Interviewer: The target is a type II toxin-antitoxin RelE/ParE family toxin from Sulfurimonadaceae: MKVNFSHDSKEFIFKLKSHISNDNPSRAKSYTIKLVSRIRNMLQHPYIGKENATFGDENIREIILDGMKIIYKIYPNSVGIVMIYKYIDVDESNIEIEQ

The starting design is an 81-residue minibinder: SLNDLTLEELVALFKEFAKEEILKSKEEAAEKGDPEKIEDKLDVKIDDAAKDIAKEYPKLSKADVFMELIYAYLDALEELQ

This is the structural model for those sequences.
């Protein structure tokens, strides 16, 4: 199962790495690589996430990992990560999802 | 030169360098007798490679290039298990 990151989710990951690097560059690299690995591995079973209530589509799901919410869409042969954000700070009504 | 290679070819070249570094790290760990810490080295120069590729492909964001290199590194680790 291929896992694709949206541009916004890639930007989030890159900004997260940059933020941690201000304190500990080695930890930033290690954590970021492990984070991407964990996301790819969890989404090999894409229906383990719960349906995202905002969108009302059983193929749009969410998981929570390390205080982050990951919103993704299930396609026939892949998973597309739409957005990653801090669990409590984002208004989901403004998120657009590619069909 | 790097100007003659596609992004896919550059990422594949990076993946092969990553495999070589992973194998070196495993051999060094085995020689030192540290079996529990025989994990692949995470200190592949992803940031340096991303910076070089971003110069050749200025239309690509640094985040896009960074993610491609992370994927290549993770694939290299998986292939060498």
């Amino acid at each position: 199962m291929k896992v694709n990151f949206s541009h916004d989710s890639k930007e989030f990951i890159f900004k997260l790495k940059s933020h941690i690097s201000n304190d500990n560059p080695s930890r930033a690299k290690s954590y970021t690589i492990k984070l991407v690995s964990r996301i790819r591995n969890m989404l090999q079973h894409p229906y383990i996430g719960k349906e995202n209530a905002t969108f009302g589509d059983e193929n749009i799901r969410e998981i929570i990992l390390d205080g982050m919410k990951i919103i993704y869409k299930i396609y026939p042969n892949s998973v597309g990560i739409v957005m990653i954000y801090k669990y409590i700070d984002v208004d989901e009504s403004n998120i657009e999802i590619e069909q | 030169s790097l100007n003659d290679l596609t992004l896919e070819e550059l990422v594949a070249l990076f993946k092969e360098f990553a495999k070589e570094e992973i194998l070196k790290s495993k051999e060094e760990a085995a020689e030192k007798g540290d079996p529990e810490k025989i994990e692949d080295k995470l200190d592949v120069k992803i940031d340096d490679a991303a910076k070089d590729i971003a110069k050749e492909y200025p239309k690509l964001s640094k985040a896009d290039v960074f993610m491609e290199l992370i994927y290549a590194y993770l694939d290299a680790l998986e292939e060498l298990q």

How does it sit?

Designer: Its third helix does most of the work. Binder Met67 nestles among target Phe5, Lys10, Ile13 and Val36, while binder Lys62, Ala63 and Phe66 gather around target Phe14. Binder Ile70, Tyr73 and Leu74 cover the target's Ile33 and Val36 patch. All structures and binding effects here are computed estimates that would need confirming by experiment.

Interviewer: True or false: swapping binder Asp47 to Asn, Lys62 to Arg and Tyr73 to Pro would boost affinity.

Designer: False; predicted affinity falls sharply, and the start remains the baseline. The original residues meet target Lys17, Phe14 and Ile33 respectively, but the variant cannot be placed reliably. Proline probably disrupts helix 3, though the trial doesn't isolate it.

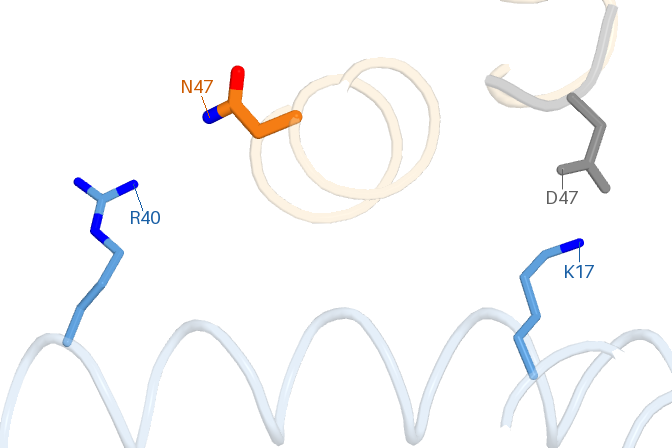
Asp47 to Asn overlaid on the earlier pose, with the old side chain gray, the new orange, and target Lys17 and Arg40 blue. In every panel, a dashed line is a polar contact in that particular model; the text follows the consensus of the predictions, so the two can differ.

Interviewer: Briefly: Leu42 to Tyr with Ile70 to Asn, and binding?

Designer: The pair impairs predicted binding, leaves the docking uncertain and is dropped. Binder Leu42 has no consistent target contact, whereas Ile70 covers target Ile33 and Val36. Polar asparagine likely suits that greasy patch poorly.

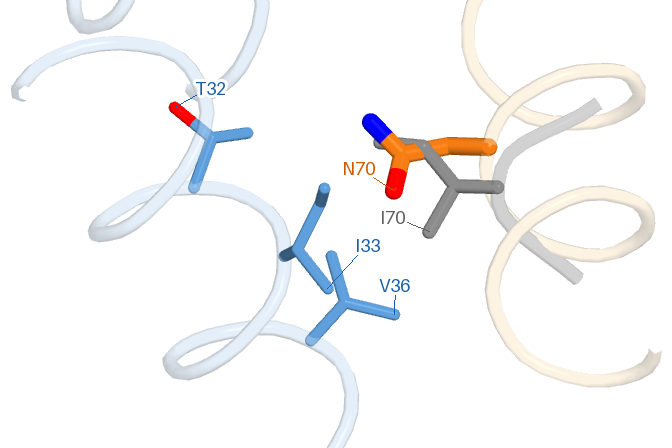
Ile70 to Asn, with target Thr32, Ile33 and Val36.

Interviewer: Say we engineer in Ser61 to Pro, Met67 to Phe and Tyr71 to Glu. Gain, loss or no real change?

Designer: A predicted gain, so this becomes the baseline. In the binder's loop, Pro61 rests against target His7, which serine only grazed. Phe67 keeps methionine's neighbours. Glu71 trades tyrosine's packing and its hydrogen bond to the target's Val3 backbone for a salt bridge with target Arg40, which binder Glu78 now also engages. No single swap can take the credit.

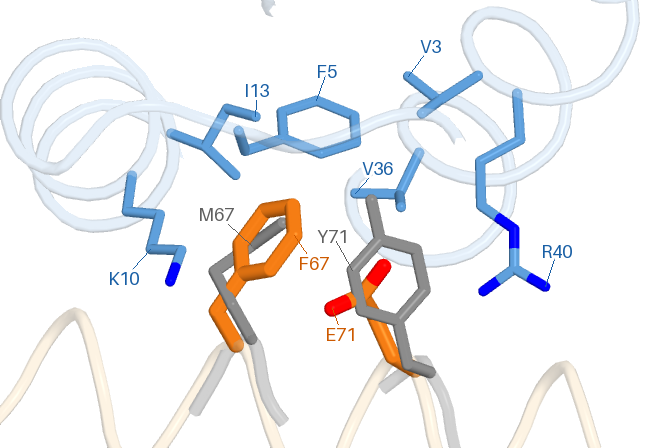
Met67 to Phe and Tyr71 to Glu, with target Val3, Phe5, Val36 and Arg40.

Interviewer: True or false: Val44 to Tyr, Pro61 to Ser and Leu74 to Lys would raise affinity.

Designer: False; computed affinity drops steeply, with no dependable binding position, so the baseline stays. Binder Val44 has a backbone hydrogen bond with target Lys29, and Ser61 merely restores the starting residue. I suspect Lys74, which would put positive charge where leucine meets target Ile33, Val36 and Arg40.

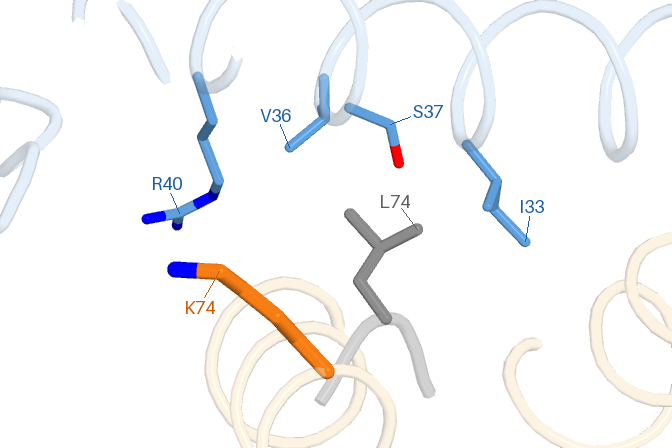
Leu74 to Lys, with target Ile33, Val36, Ser37 and Arg40.

Interviewer: What do Asp40 to Ala, Lys62 to Asn and Glu71 to Arg do to binding?

Designer: They impair it severely in the prediction, and none is kept. Binder Asp40 and Glu71 pair with target Lys34 and Arg40 respectively. No clear pose emerges, but removing both acids and setting arginine against arginine plausibly turns attraction into repulsion.

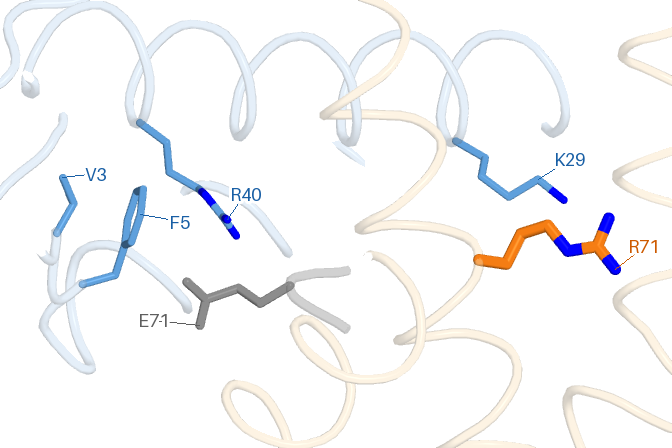
Glu71 to Arg overlaid on the earlier pose, with target Phe5 and Arg40.

Interviewer: Suppose we introduce Asp47 to Lys and Glu78 to Tyr. Gain, loss or neither?

Designer: A large predicted loss, so the baseline holds. The binder gives up the acids that pair with target Lys17 and Arg40. A more positive binder may suit this basic surface badly, although the variant's placement is too uncertain to tell.

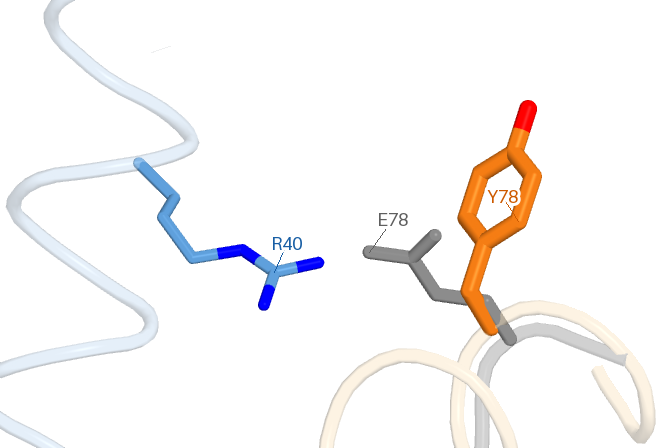
Glu78 to Tyr overlaid on the earlier pose, with target Arg40.

Interviewer: True or false: Asp40 to Met, Ala63 to Thr and Glu78 to Pro would strengthen binding.

Designer: False; modelled binding is much weaker, without a trustworthy pose, and the swaps are discarded. Again the binder loses acids facing target Lys34 and Arg40. Proline may also distort helix 3, and threonine may crowd alanine's spot against target Glu11 and Phe14.

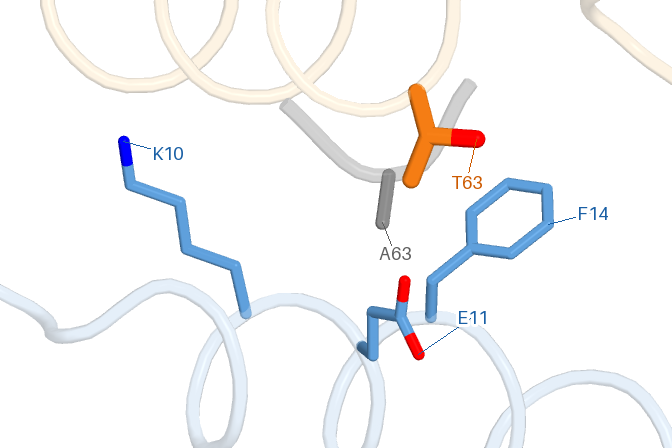
Ala63 to Thr, with target Lys10, Glu11 and Phe14.

Interviewer: Briefly: Phe67 to Asp with Tyr73 to Arg?

Designer: Expected binding suffers badly, so neither stays. These binder rings cover target Phe5, Ile13, Val36 and Ile33 between them. The variant finds no settled position, perhaps because burying charges against nonpolar side chains costs them their water with little in return.

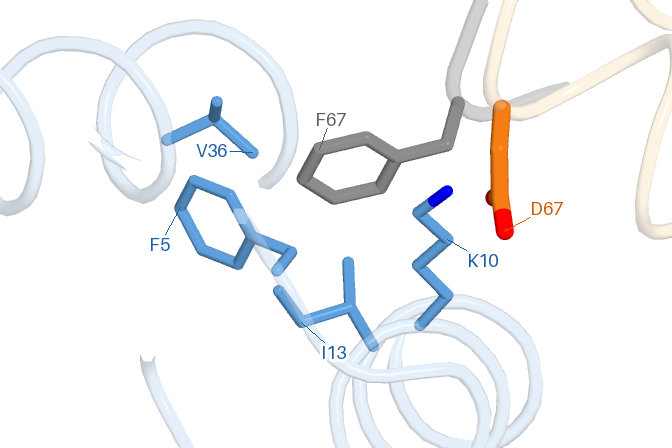
Phe67 to Asp overlaid on the earlier pose, with target Phe5, Lys10, Ile13 and Val36.

Interviewer: Say we swap Phe66 to Leu and Ile70 to Pro. Which way does binding go?

Designer: Far down in the prediction, with no reliable docking, so the baseline stands. Binder Phe66 meets target Phe14, Lys17 and Thr32, and Ile70 lies one turn along. Proline lacks the backbone hydrogen a helix needs, so it could buckle the main binding helix.

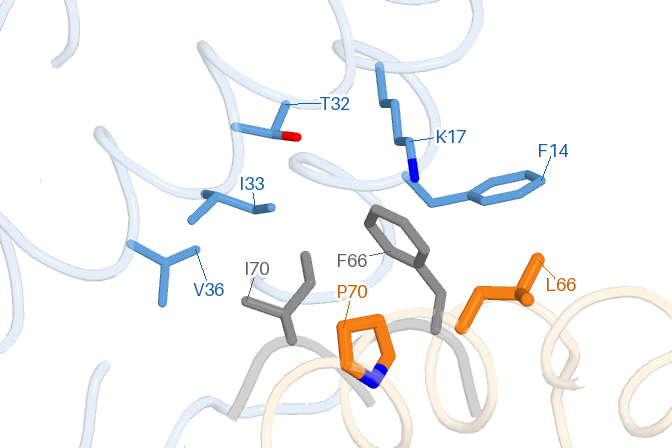
Phe66 to Leu and Ile70 to Pro, with target Phe14, Lys17, Ile33 and Val36.

Interviewer: True or false: Leu13 to Ala with Phe67 to Met would boost affinity.

Designer: True; predicted affinity rises greatly, and both enter the baseline. Met67 touches the same target residues as phenylalanine, and binder position 13, in helix 1, has no lasting target contact either way, so those contacts don't explain it. Elsewhere, binder Asp43 gains a salt bridge to target Lys17 and contact with Ser30 and Ile33. The helices may settle differently, through either swap.

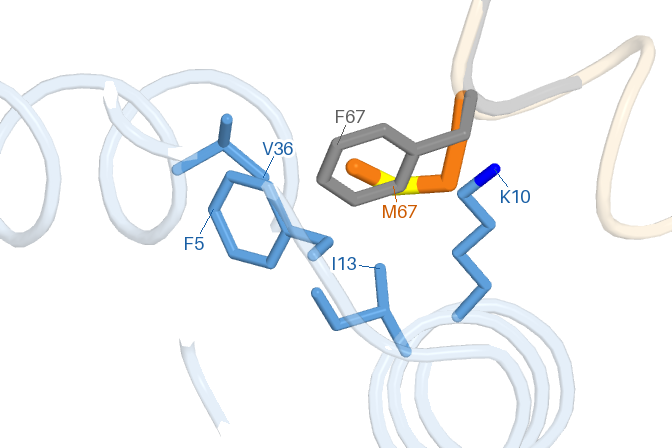
Phe67 to Met, with target Phe5, Lys10, Ile13 and Val36.

Interviewer: In short: Asp47 to Phe, and binding?

Designer: It improves predicted binding and joins the baseline. This helix 2 position gives up its salt bridge with target Lys17 and lays a ring against target Lys29, Thr32 and Ile33. Binder Asp43 switches from target Lys17 to Lys34 and hydrogen-bonds to Ser30. The new packing and pairing apparently outweigh what is lost, and here one swap is responsible.

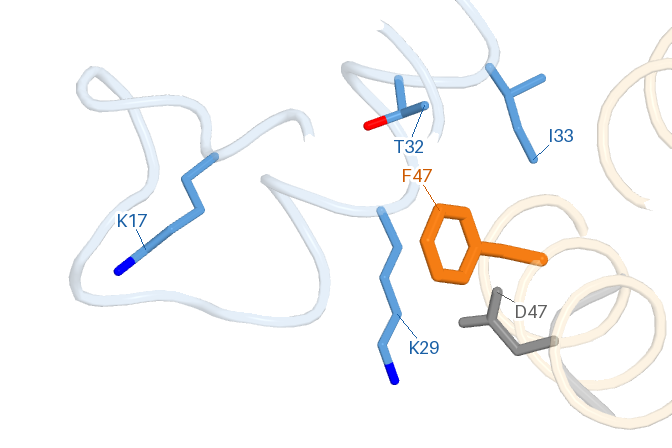
Asp47 to Phe, with target Lys17, Lys29, Thr32 and Ile33.

Interviewer: Suppose we add Lys51 to His and Met67 to Leu. Gain, loss or no real change?

Designer: No real change is predicted, so the baseline stays. His51, in helix 2, keeps lysine's contact with target Phe14, and Leu67 keeps methionine's partners. That site seems to accept another hydrophobic side chain of similar size.

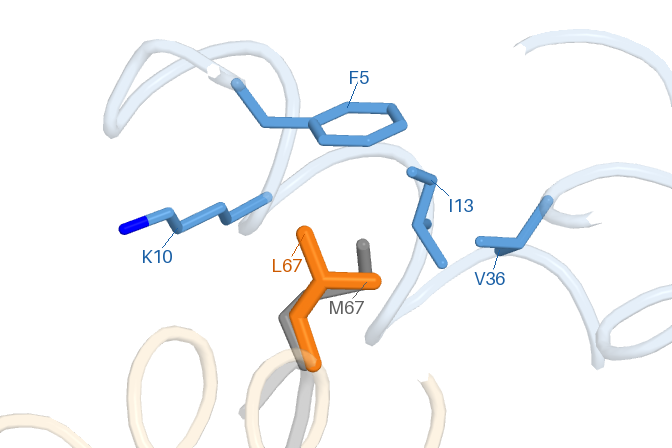
Met67 to Leu, with target Phe5, Lys10, Ile13 and Val36.

Interviewer: True or false: Asp43 to Pro, Leu74 to Phe and Glu78 to Arg would increase affinity.

Designer: False; computed affinity plunges, the pose is unresolved, and nothing carries forward. Pro43 removes an acid that holds target Ser30 and Lys34, and may bend helix 2. Phe74 could crowd leucine's place beside target Val36, while Arg78 could repel target Arg40, glutamate's former partner.

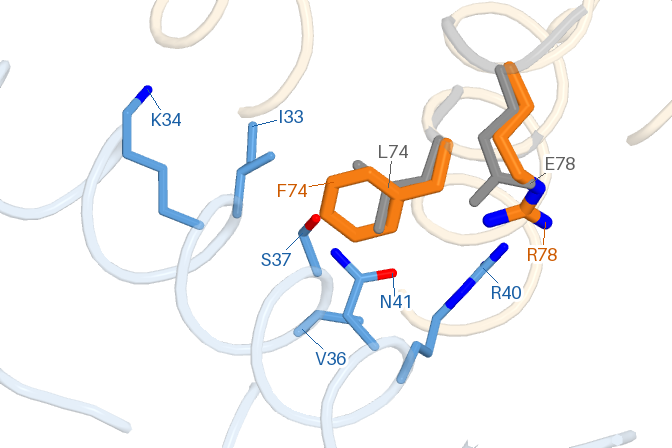
Leu74 to Phe and Glu78 to Arg overlaid on the earlier pose, with target Val36, Ser37 and Arg40.

Interviewer: Briefly: Asp34 to Gly, Ile46 to Met and Lys62 to Glu?

Designer: Essentially no effect on modelled binding, so they aren't adopted. Binder loop position 34 makes no regular target contact, Met46 loses isoleucine's contact with target Ile33, and Glu62 still leans on target Phe14. Binder Glu68 gains a salt bridge with target Lys10, so small effects may cancel.

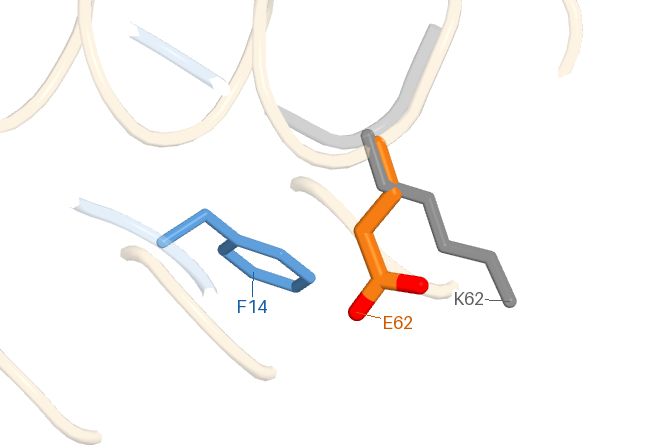
Lys62 to Glu, with target Phe14.

Interviewer: Say we change Tyr73 to Met. Gain, loss or neither?

Designer: Neither, by the prediction, and tyrosine stays. Methionine only brushes target Ile33, where tyrosine rests against it, and binder Phe47 loses touch with that residue too. Close packing from position 73 therefore looks dispensable.

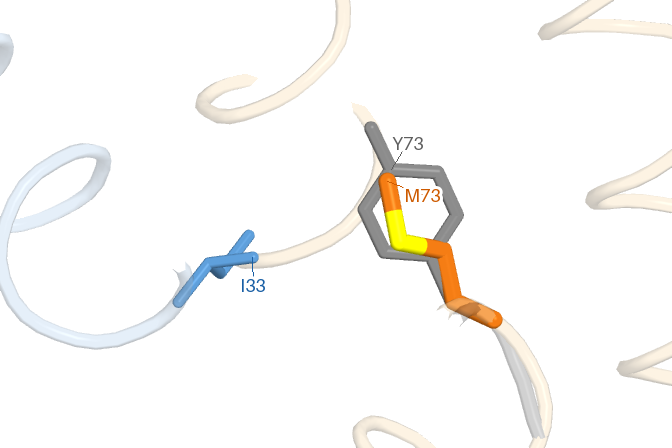
Tyr73 to Met, with target Ile33.

Interviewer: True or false: Met67 to Asp with Glu71 to Val would tighten binding.

Designer: False; predicted binding weakens drastically, without a credible pose, and the baseline holds. Asp67 again brings charge toward target Phe5, Ile13 and Val36, while Val71 cannot form a salt bridge with target Arg40. Either could be costly.

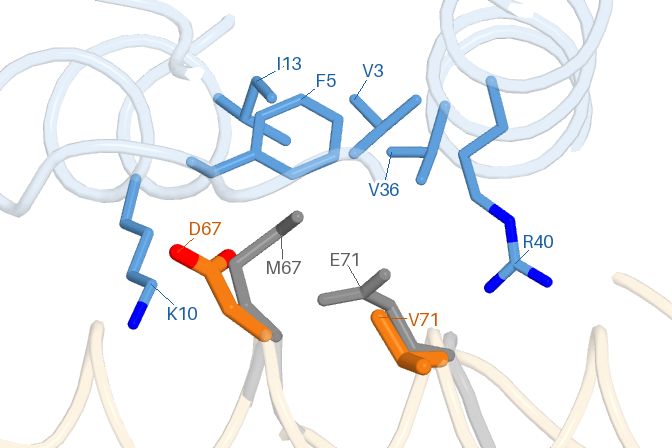
Met67 to Asp and Glu71 to Val overlaid on the earlier pose, with target Phe5, Ile13, Val36 and Arg40.

Interviewer: How do Asp40 to Ser and Ile70 to Phe affect binding?

Designer: They impair it in the prediction and are dropped. Ser40 only skims target Ser30, losing aspartate's hydrogen bond there and its salt bridge to target Lys34. Phe70 keeps target Ile33 but exchanges Val36 for Thr32, and binder Glu71 loses its bridge to target Arg40. The larger ring may nudge helix 3, though the swaps aren't separated.

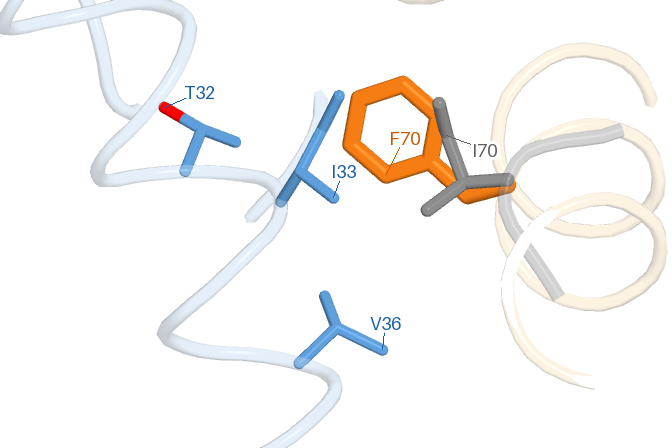
Ile70 to Phe, with target Thr32, Ile33 and Val36.

Interviewer: Which design comes out best overall?

Designer: This one: SLNDLTLEELVAAFKEFAKEEILKSKEEAAEKGDPEKIEDKLDVKIFDAAKDIAKEYPKLPKADVFMELIEAYLDALEELQ

It carries Leu13 to Ala, Asp47 to Phe, Ser61 to Pro and Tyr71 to Glu, with Met67 restored. Its interface is confidently modelled, and its predicted binding is far better than the start's.

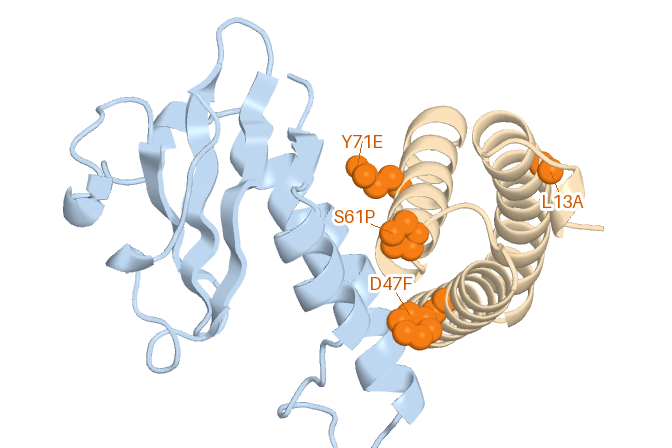
The final complex, with the target pale blue, the binder pale orange and side chains that differ from the start as orange spheres.

Interviewer: So what does this target want from a binder?

Designer: The predictions favor a hydrophobic centre on helix 3: methionine or perhaps leucine at 67, with Ile70 and Leu74, covering target Phe5, Ile13, Ile33 and Val36. Binder Ala63 and Phe66 meet target Phe14, and Pro61 meets target His7. An aromatic ring at binder position 47 extends the packing, the one gain traced to a single swap.

Around that centre they favor acids: binder Asp40 and Asp43 for target Ser30 and Lys34, Asp48 for target Lys29, and Glu71, Asp75 and Glu78 for target Arg40. Binder positions 51, 62 and 73 look more forgiving. Although the evidence comes from combined swaps, the predictions favor avoiding proline within the binding helices, polar or charged side chains in the hydrophobic centre, and positive charge facing target Arg40.